Researcher: The target is a heavy-metal-associated domain-containing protein from Arenibacter. Its site mixes exposed aromatic and aliphatic side chains on β-strands with charges of both signs. How does a helical minibinder cover the greasy parts without stranding the polar ones?

The target sequence is: MWAVAKIQHLKTDADRLKIIRNLNRILDIRVVDVDVLEGKLFFRYKNSFAFEQAKRELYRIGYPMITYTRSGEPNESTDQSYWT

The starting binder is: SYSEEERKYRRGLVGMTAEDFAEFVKFAIEQNDEGLIRYLARKAREVARNFPSLGRRYYRELSRYLREARDPRARRIIRRLMRIIRETLAAQ

Co-folded model of the target and the binder:
Amino acid sequence: MWAVAKIQHLKTDADRLKIIRNLNRILDIRVVDVDVLEGKLFFRYKNSFAFEQAKRELYRIGYPMITYTRSGEPNESTDQSYWT
Amino acid sequence: SYSEEERKYRRGLVGMTAEDFAEFVKFAIEQNDEGLIRYLARKAREVARNFPSLGRRYYRELSRYLREARDPRARRIIRRLMRIIRETLAAQ
């Protein structure tokens, strides 16, 4: 599963690096990209608990999620190798 | 060698595999999300410039997707992204 989130206060490379470091410490989270230009975070998560952990961590470090879109059920057939 | 700047970029881009990139391209096309397509074009160029071997993997995954895509608009977008990568790699 993956999400795209609009992140408050994400404006510089320092903000980006702080987000990357703190979220990649979460076991079931993988940061895919942090786009400073649009203030967006792209990440994968294993389950809804991990998503909520990412949301809480972002709030804790001063970069709260404003809005987000999570992947629905993909129409493609690559889900069996999703995490390999 | 540009190792310091490469390490900085690598830390920032460590998460986006070629498979991730292709999946996001497919999603952006399916959703008709022009903003996301523009973002992915910027990332493709950045990756090809700073991480050429990963850029070549991006190109390969897009080539696989192009073989499957039947919609003319989807095919144009995929070919445009492939051209961006190829031209950026050639400029190295």

Modeller: Every structure and outcome here is a model's prediction, untested by experiment. Initially, the binder's helix 2 lies over target W2, V32 and F42, with its acids facing target R30 and R44, while helix 3 offers basic residues to target D33 and D35. I label target residues as such; the others are the binder's.

Researcher: The first round is E61R, in helix 4, where the glutamate has no lasting target contact. Rate it as positive, negative or null for affinity.

Modeller: Null, most likely, so the starting design stays. The arginine makes no steady contact either, which probably explains why reversing the charge matters so little.

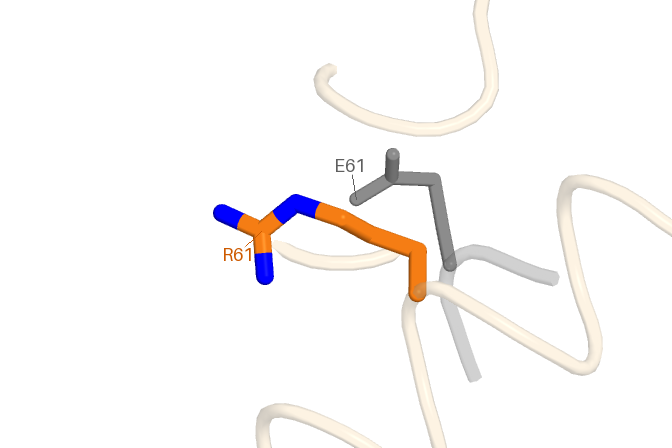
Close-up of E61R, with the old side chain gray and the new one orange; target residues, blue in these views, are too distant to appear here. The close-ups each come from a single predicted structure, whose polar contacts are dashed; a bond that most other predictions lack is treated as absent in the text.

Researcher: In helix 2, E23 hydrogen-bonds to target W2 and pairs with target R44. In helix 3, R42 pairs with target D35 and rests on target L37. Do E23K and R42L together disrupt association?

Modeller: Yes, association is predicted to suffer, so both are dropped. No reliable pose emerges. Lysine may repel target R44, and leucine cannot form a salt bridge, but their effects can't be separated.

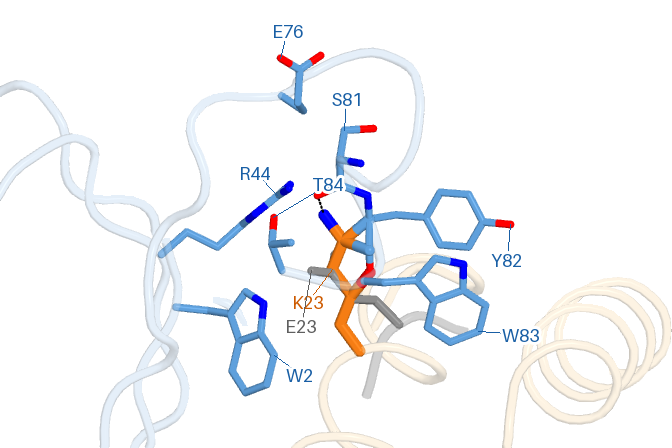
E23K, with target residues including W2 and R44.

Researcher: K43, in helix 3, forms a salt bridge with target D33. Suppose someone swapped in K43Q. Would that be an upgrade?

Modeller: No, a large predicted downgrade, and the lysine stays. The binder no longer has a convincing placement. Glutamine is polar but uncharged, so this lone mutation suggests that the charge pairing helps anchor helix 3.

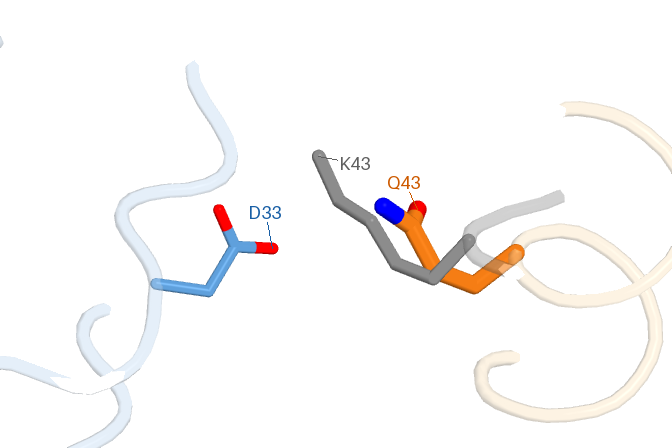
K43Q beside target D33.

Researcher: R11, in helix 1, has no steady contact, and loop residue L13 grazes target R16. What's the likely effect of R11K with L13I?

Modeller: Likely no real change, and neither is kept. K11 brushes target R16, I13 holds no contact, and Y9 gains a hydrogen bond to target N24. Both mutations conserve chemistry at the rim, where little seems at stake.

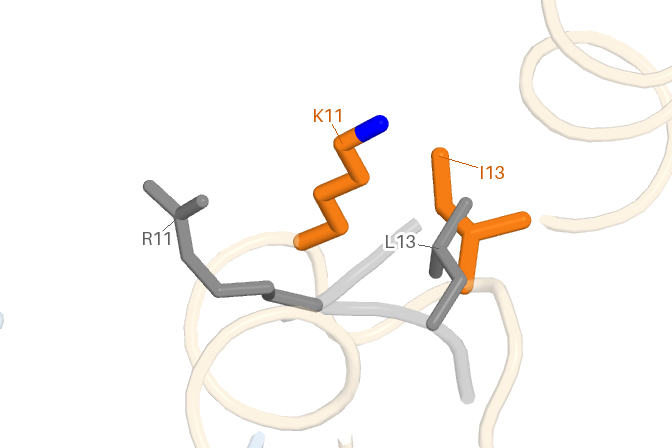
Overlay of R11K and L13I, with no target residue near enough to draw.

Researcher: E4 in helix 1, I37 in helix 3 and E68 in helix 4 all lack steady target contacts. How would you rate E4P, I37Y and E68R together?

Modeller: Positive for affinity, most likely, and this becomes the best design so far. None of the new residues holds a contact. Elsewhere, D20, F24 and F27 gain packing on target W2, V4 and R70 respectively, while G15, F24 and L36 each lose an interaction. The contacts don't reveal which mutation helps, or why.

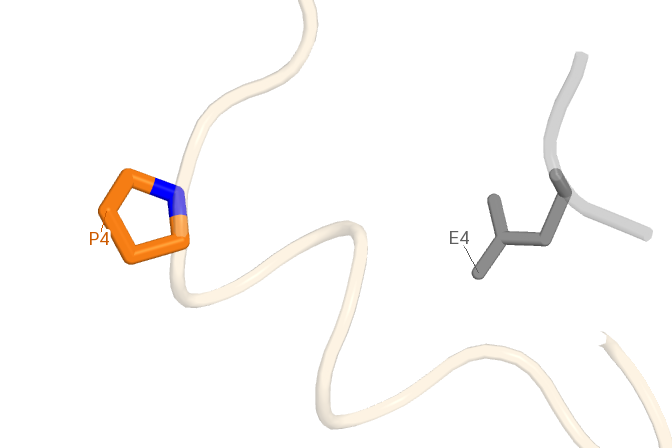
Overlay of E4P, with no target residue in range.

Researcher: In helix 2, E23 pairs with target R44, and F24 sits against target W2, V4 and F42. Do E23Q and F24Y disrupt association?

Modeller: No, association is predicted to improve, and both carry forward. The pose shifts, and Q23 lies against target W2. Y24 packs against target W2, A3, V32 and F42 and hydrogen-bonds to the backbone of target A3 and F43. Tyrosine plausibly suits this spot because its ring covers the hydrophobic patch while its hydroxyl satisfies backbone groups, though Q23 may share the credit.

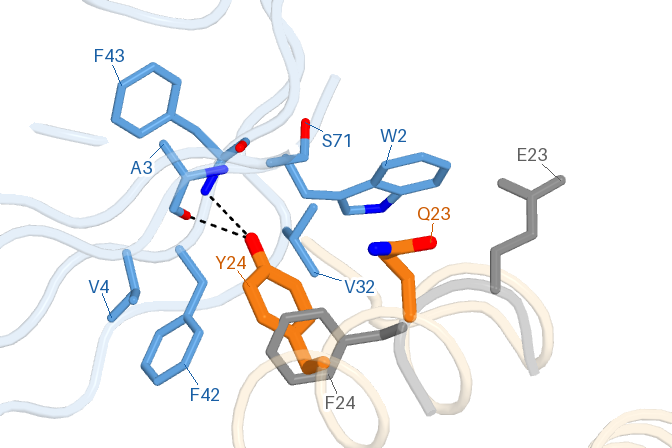
F24Y and E23Q, with target W2, A3, V4, V32, F42 and F43.

Researcher: Besides Y24 in that patch, F27 in helix 2 contacts target W2, R70 and S71. R73, in helix 5, lies along target Y82 and T84 and bonds to target W83's backbone. Would Y24D, F27L and R73N be an upgrade?

Modeller: No, a severe predicted downgrade, and all are discarded. There is no trustworthy pose to read. Putting aspartate into a hydrophobic patch is probably costly, but the other two mutations also shorten contacting side chains.

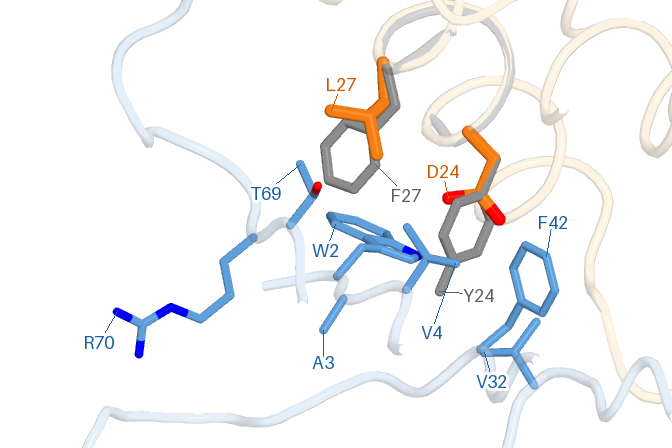
Overlay of Y24D and F27L, with target W2, V4, F42 and R70.

Researcher: Two loop residues: T17 skims target R30, while N32 touches target Y82 and hydrogen-bonds to target S81's backbone. What's the likely effect of T17A with N32S?

Modeller: Likely a large loss in binding, so neither stays. Both new residues lack steady contacts. M16 gains some packing, but D20 and F27 lose interactions with target W2, and R73 leaves target Y82. Serine may be too short to hold the target's tail, although T17A could contribute.

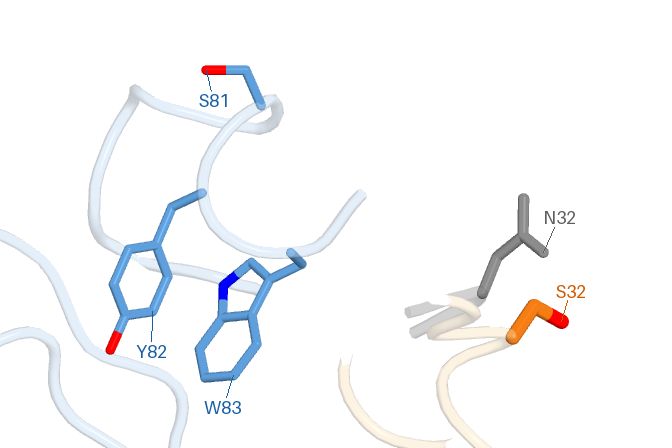
N32S, with target S81, Y82 and W83.

Researcher: Loop residue L13 currently has no steady contact. Is L13E positive, negative or null?

Modeller: Positive for affinity, most likely, making it the best design so far. E13 has no firm contact either, and R73 loses interactions with target W83 and T84, so contacts don't explain the gain. Longer-range attraction to target R16 is one possibility.

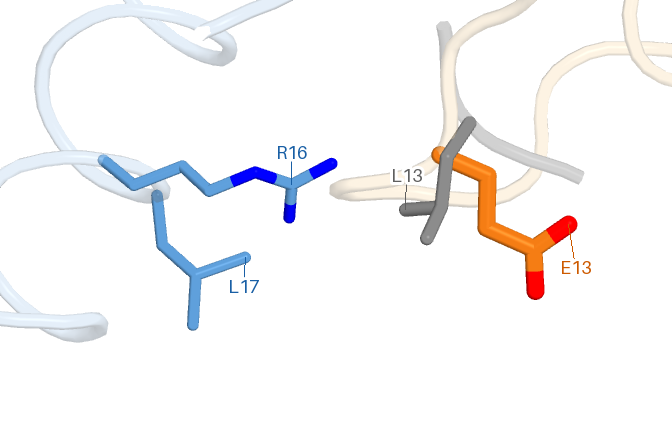
L13E, with target R16 and L17.

Researcher: Loop residue V14 rests on target I20. In helix 2, F27 contacts target W2, V4, T69, R70 and S71, while E30 has no steady partner. Do V14T, F27Y and E30M disrupt association?

Modeller: Yes, severely in the prediction, and they are set aside. The pose moves: T14 hydrogen-bonds to target D33, Y27 keeps only target W2 and T69, and M30 stays unengaged. E19 and D20 lose their hold on target W2. The added hydroxyls may favor a poorer register, but no mutation is isolated.

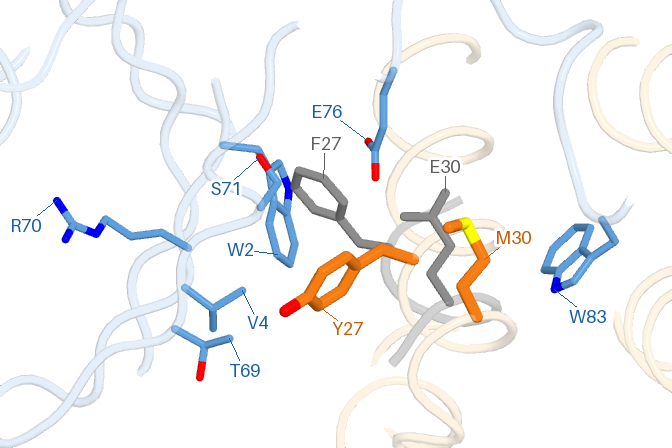
F27Y and E30M, with target residues including W2, V4, T69 and R70.

Researcher: Suppose someone swapped in F27Q, at that same ring, plus D71S, at a loop residue with no steady contact. An upgrade?

Modeller: Yes, a predicted upgrade, and now the best design so far. Q27 hydrogen-bonds to target T69 and packs against target S71, while the binder's own S71 remains unengaged. Q31 gains hydrogen bonds to target R70, E73 and N75, though D20 loses its bridge to target R44. An amide may suit this polar edge better than a ring, but D71S could also matter.

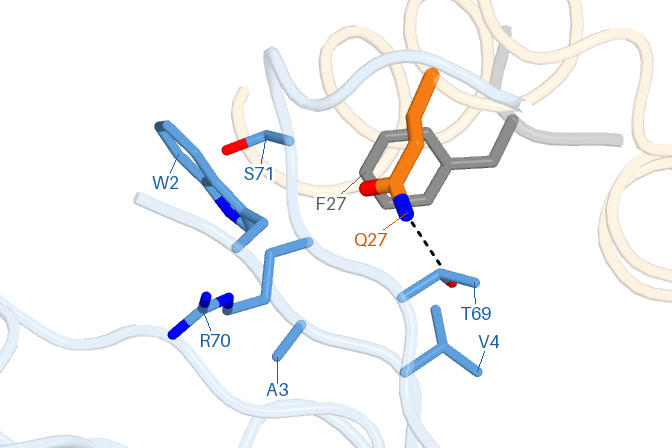
F27Q, with target residues including W2, T69, R70 and S71.

Researcher: Loop residue D33 of the binder only brushes target T69 and W83. What's the likely effect of D33N?

Modeller: Likely a loss in binding, so the aspartate stays. N33 brushes the same residues, but N32 loses target Y82 and R73 loses its bond to target W83, despite new bonds from G12 and Q27. The charge may help organize the loop; direct contacts give no clear explanation.

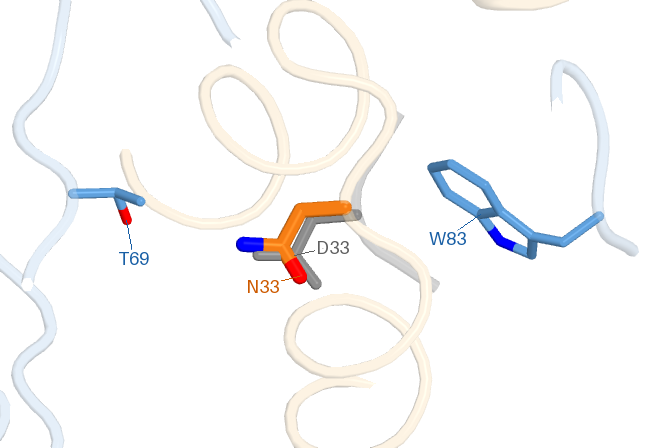
D33N, with target T69 and W83.

Researcher: Q27 engages target T69 and S71. In helix 3, Y37 now leans on target W83, and R42 just reaches target D35 and E38. Rate Q27P, Y37Q and R42V together.

Modeller: Strongly negative for affinity, most likely, and none is retained. In a shifted pose, P27 touches target W2, while Q37 and V42 hold no contacts. Proline cannot donate a hydrogen bond and may distort helix 2, though the lost tyrosine packing could matter too.

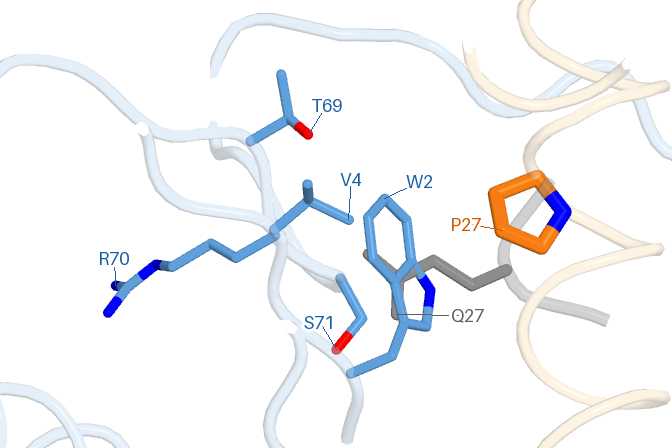
Q27P, with target W2, V4, T69, R70 and S71.

Researcher: K43 pairs with target D33, while R73 contacts target Y82 and bonds to target W83's backbone. Do K43A and R73G disrupt association?

Modeller: Yes, a major disruption is predicted, leaving no dependable pose, and both are rejected. Losing the lysine's charge could suffice, judging from K43Q, so this says little about R73 alone.

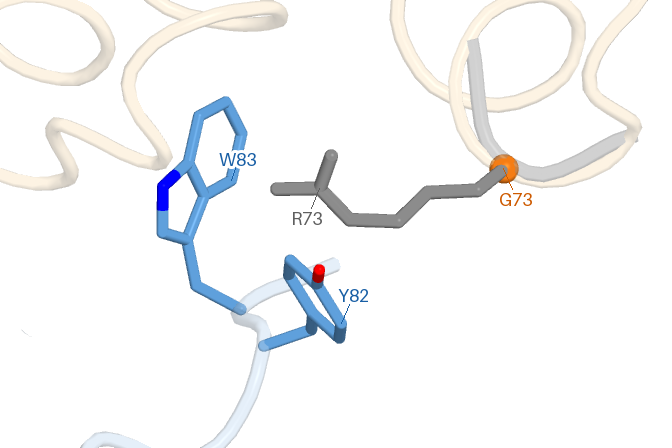
Overlay of R73G, with target Y82 and W83.

Researcher: Q27 bonds to target T69, and N32 nestles against target Y82 and W83. Would Q27F with N32G be an upgrade?

Modeller: No, an expected downgrade, so the amides remain. F27 packs against target W2, R70 and S71, but G32 holds no contact, and Q31 loses its bonds to target R70 and N75. This fits a preference for amides at both positions without separating them.

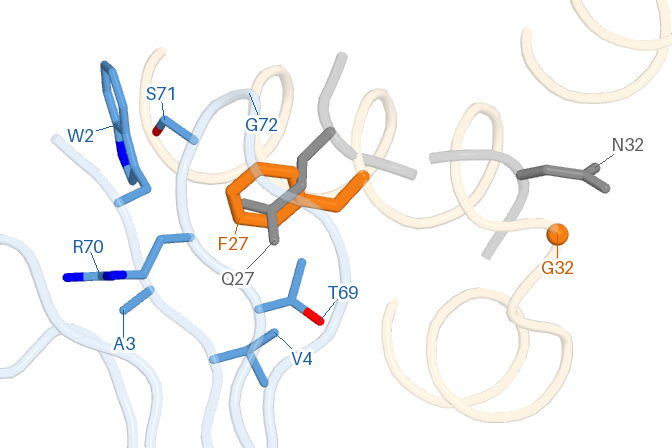
Q27F and N32G, with target residues including W2, T69, R70 and S71.

Researcher: E19, in helix 2, lies against target W2 and pairs with target R44. What's the likely effect of E19D?

Modeller: Likely no real change, and E19 is kept. The shorter aspartate hardly reaches either partner, while N32 gains a bond to target S81's backbone. Preserving the charge may be enough here.

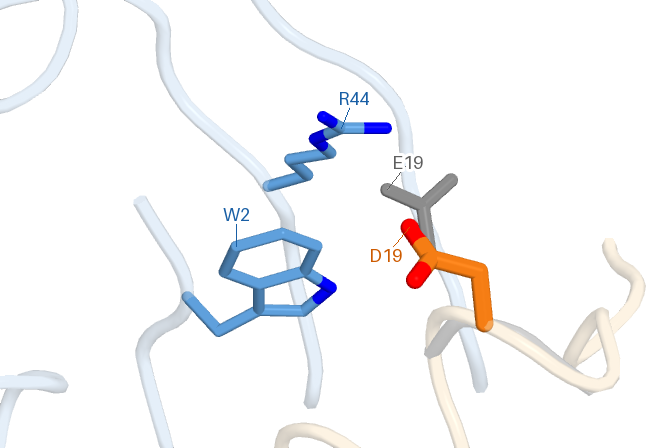
E19D, with target W2 and R44.

Researcher: Y24 contacts target W2, A3, V4, V32 and F42 and bonds to the backbone of target A3 and F43. How do you rate Y24I?

Modeller: Strongly negative for affinity, most likely, so tyrosine stays. I24 reaches only target W2 and F42, the backbone bonds vanish, and the pose shifts. This single mutation suggests that hydrophobicity alone is insufficient: isoleucine lacks both the broad ring and the hydroxyl.

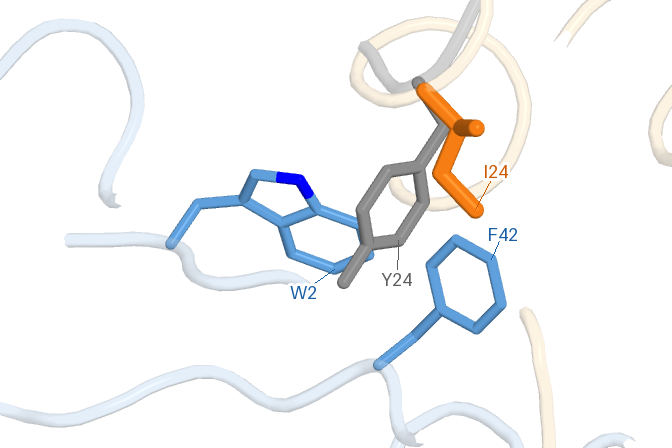
Overlay of Y24I, with target W2 and F42.

Researcher: Loop residue E13 grazes target R16, and I77, in helix 5, packs against target W83. Do E13Q and I77G disrupt association?

Modeller: Yes, association is predicted to weaken, and neither is adopted. Q13 skims target R16 and L17, G77 holds no contact, and N32 and R73 lose interactions with the target's tail. Glycine removes packing and may loosen the helix, while neutralizing E13 could also cost something.

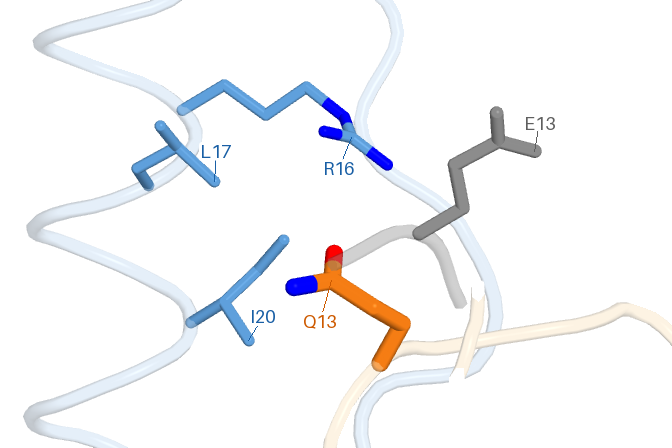
E13Q, with target R16, L17 and I20.

Researcher: Which design comes out best overall?

Modeller: The one from the F27Q and D71S round, which also carries E4P, L13E, E23Q, F24Y, I37Y and E68R. It is predicted to bind far better than the start, with a confidently modelled interface.

Its sequence is: SYSPEERKYRRGEVGMTAEDFAQYVKQAIEQNDEGLYRYLARKAREVARNFPSLGRRYYRELSRYLRRARSPRARRIIRRLMRIIRETLAAQ

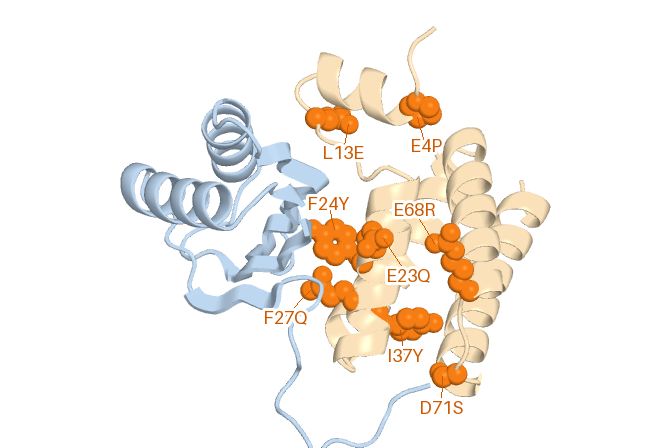
The final complex, with the target pale blue, the binder pale orange and side chains that differ from the start as orange spheres.

Researcher: What does this target want from a binder?

Modeller: The predictions most clearly favor tyrosine at binder position 24, covering the patch around target W2, V32 and F42 while bonding to backbone, and a positive charge at 43, facing target D33. Single mutations also favor glutamate at 13 and aspartate at 33, for less obvious reasons.

Around these, the favored design has acids at 19 and 20 facing target R44 and R30, glutamine at 23 against target W2, and glutamines at 27 and 31 bonding to the target stretch from T69 to N75. N32, Y37, R73 and I77 enclose target Y82 and W83. Evidence for these positions comes mostly from contacts and combined mutations.

The predictions argue against neutralizing 43 or the binder's D33, and against replacing Y24 with isoleucine. More tentatively, they disfavor an acid at 24, lysine at 23, proline at 27, and trimming the side chains that hold the target's tail.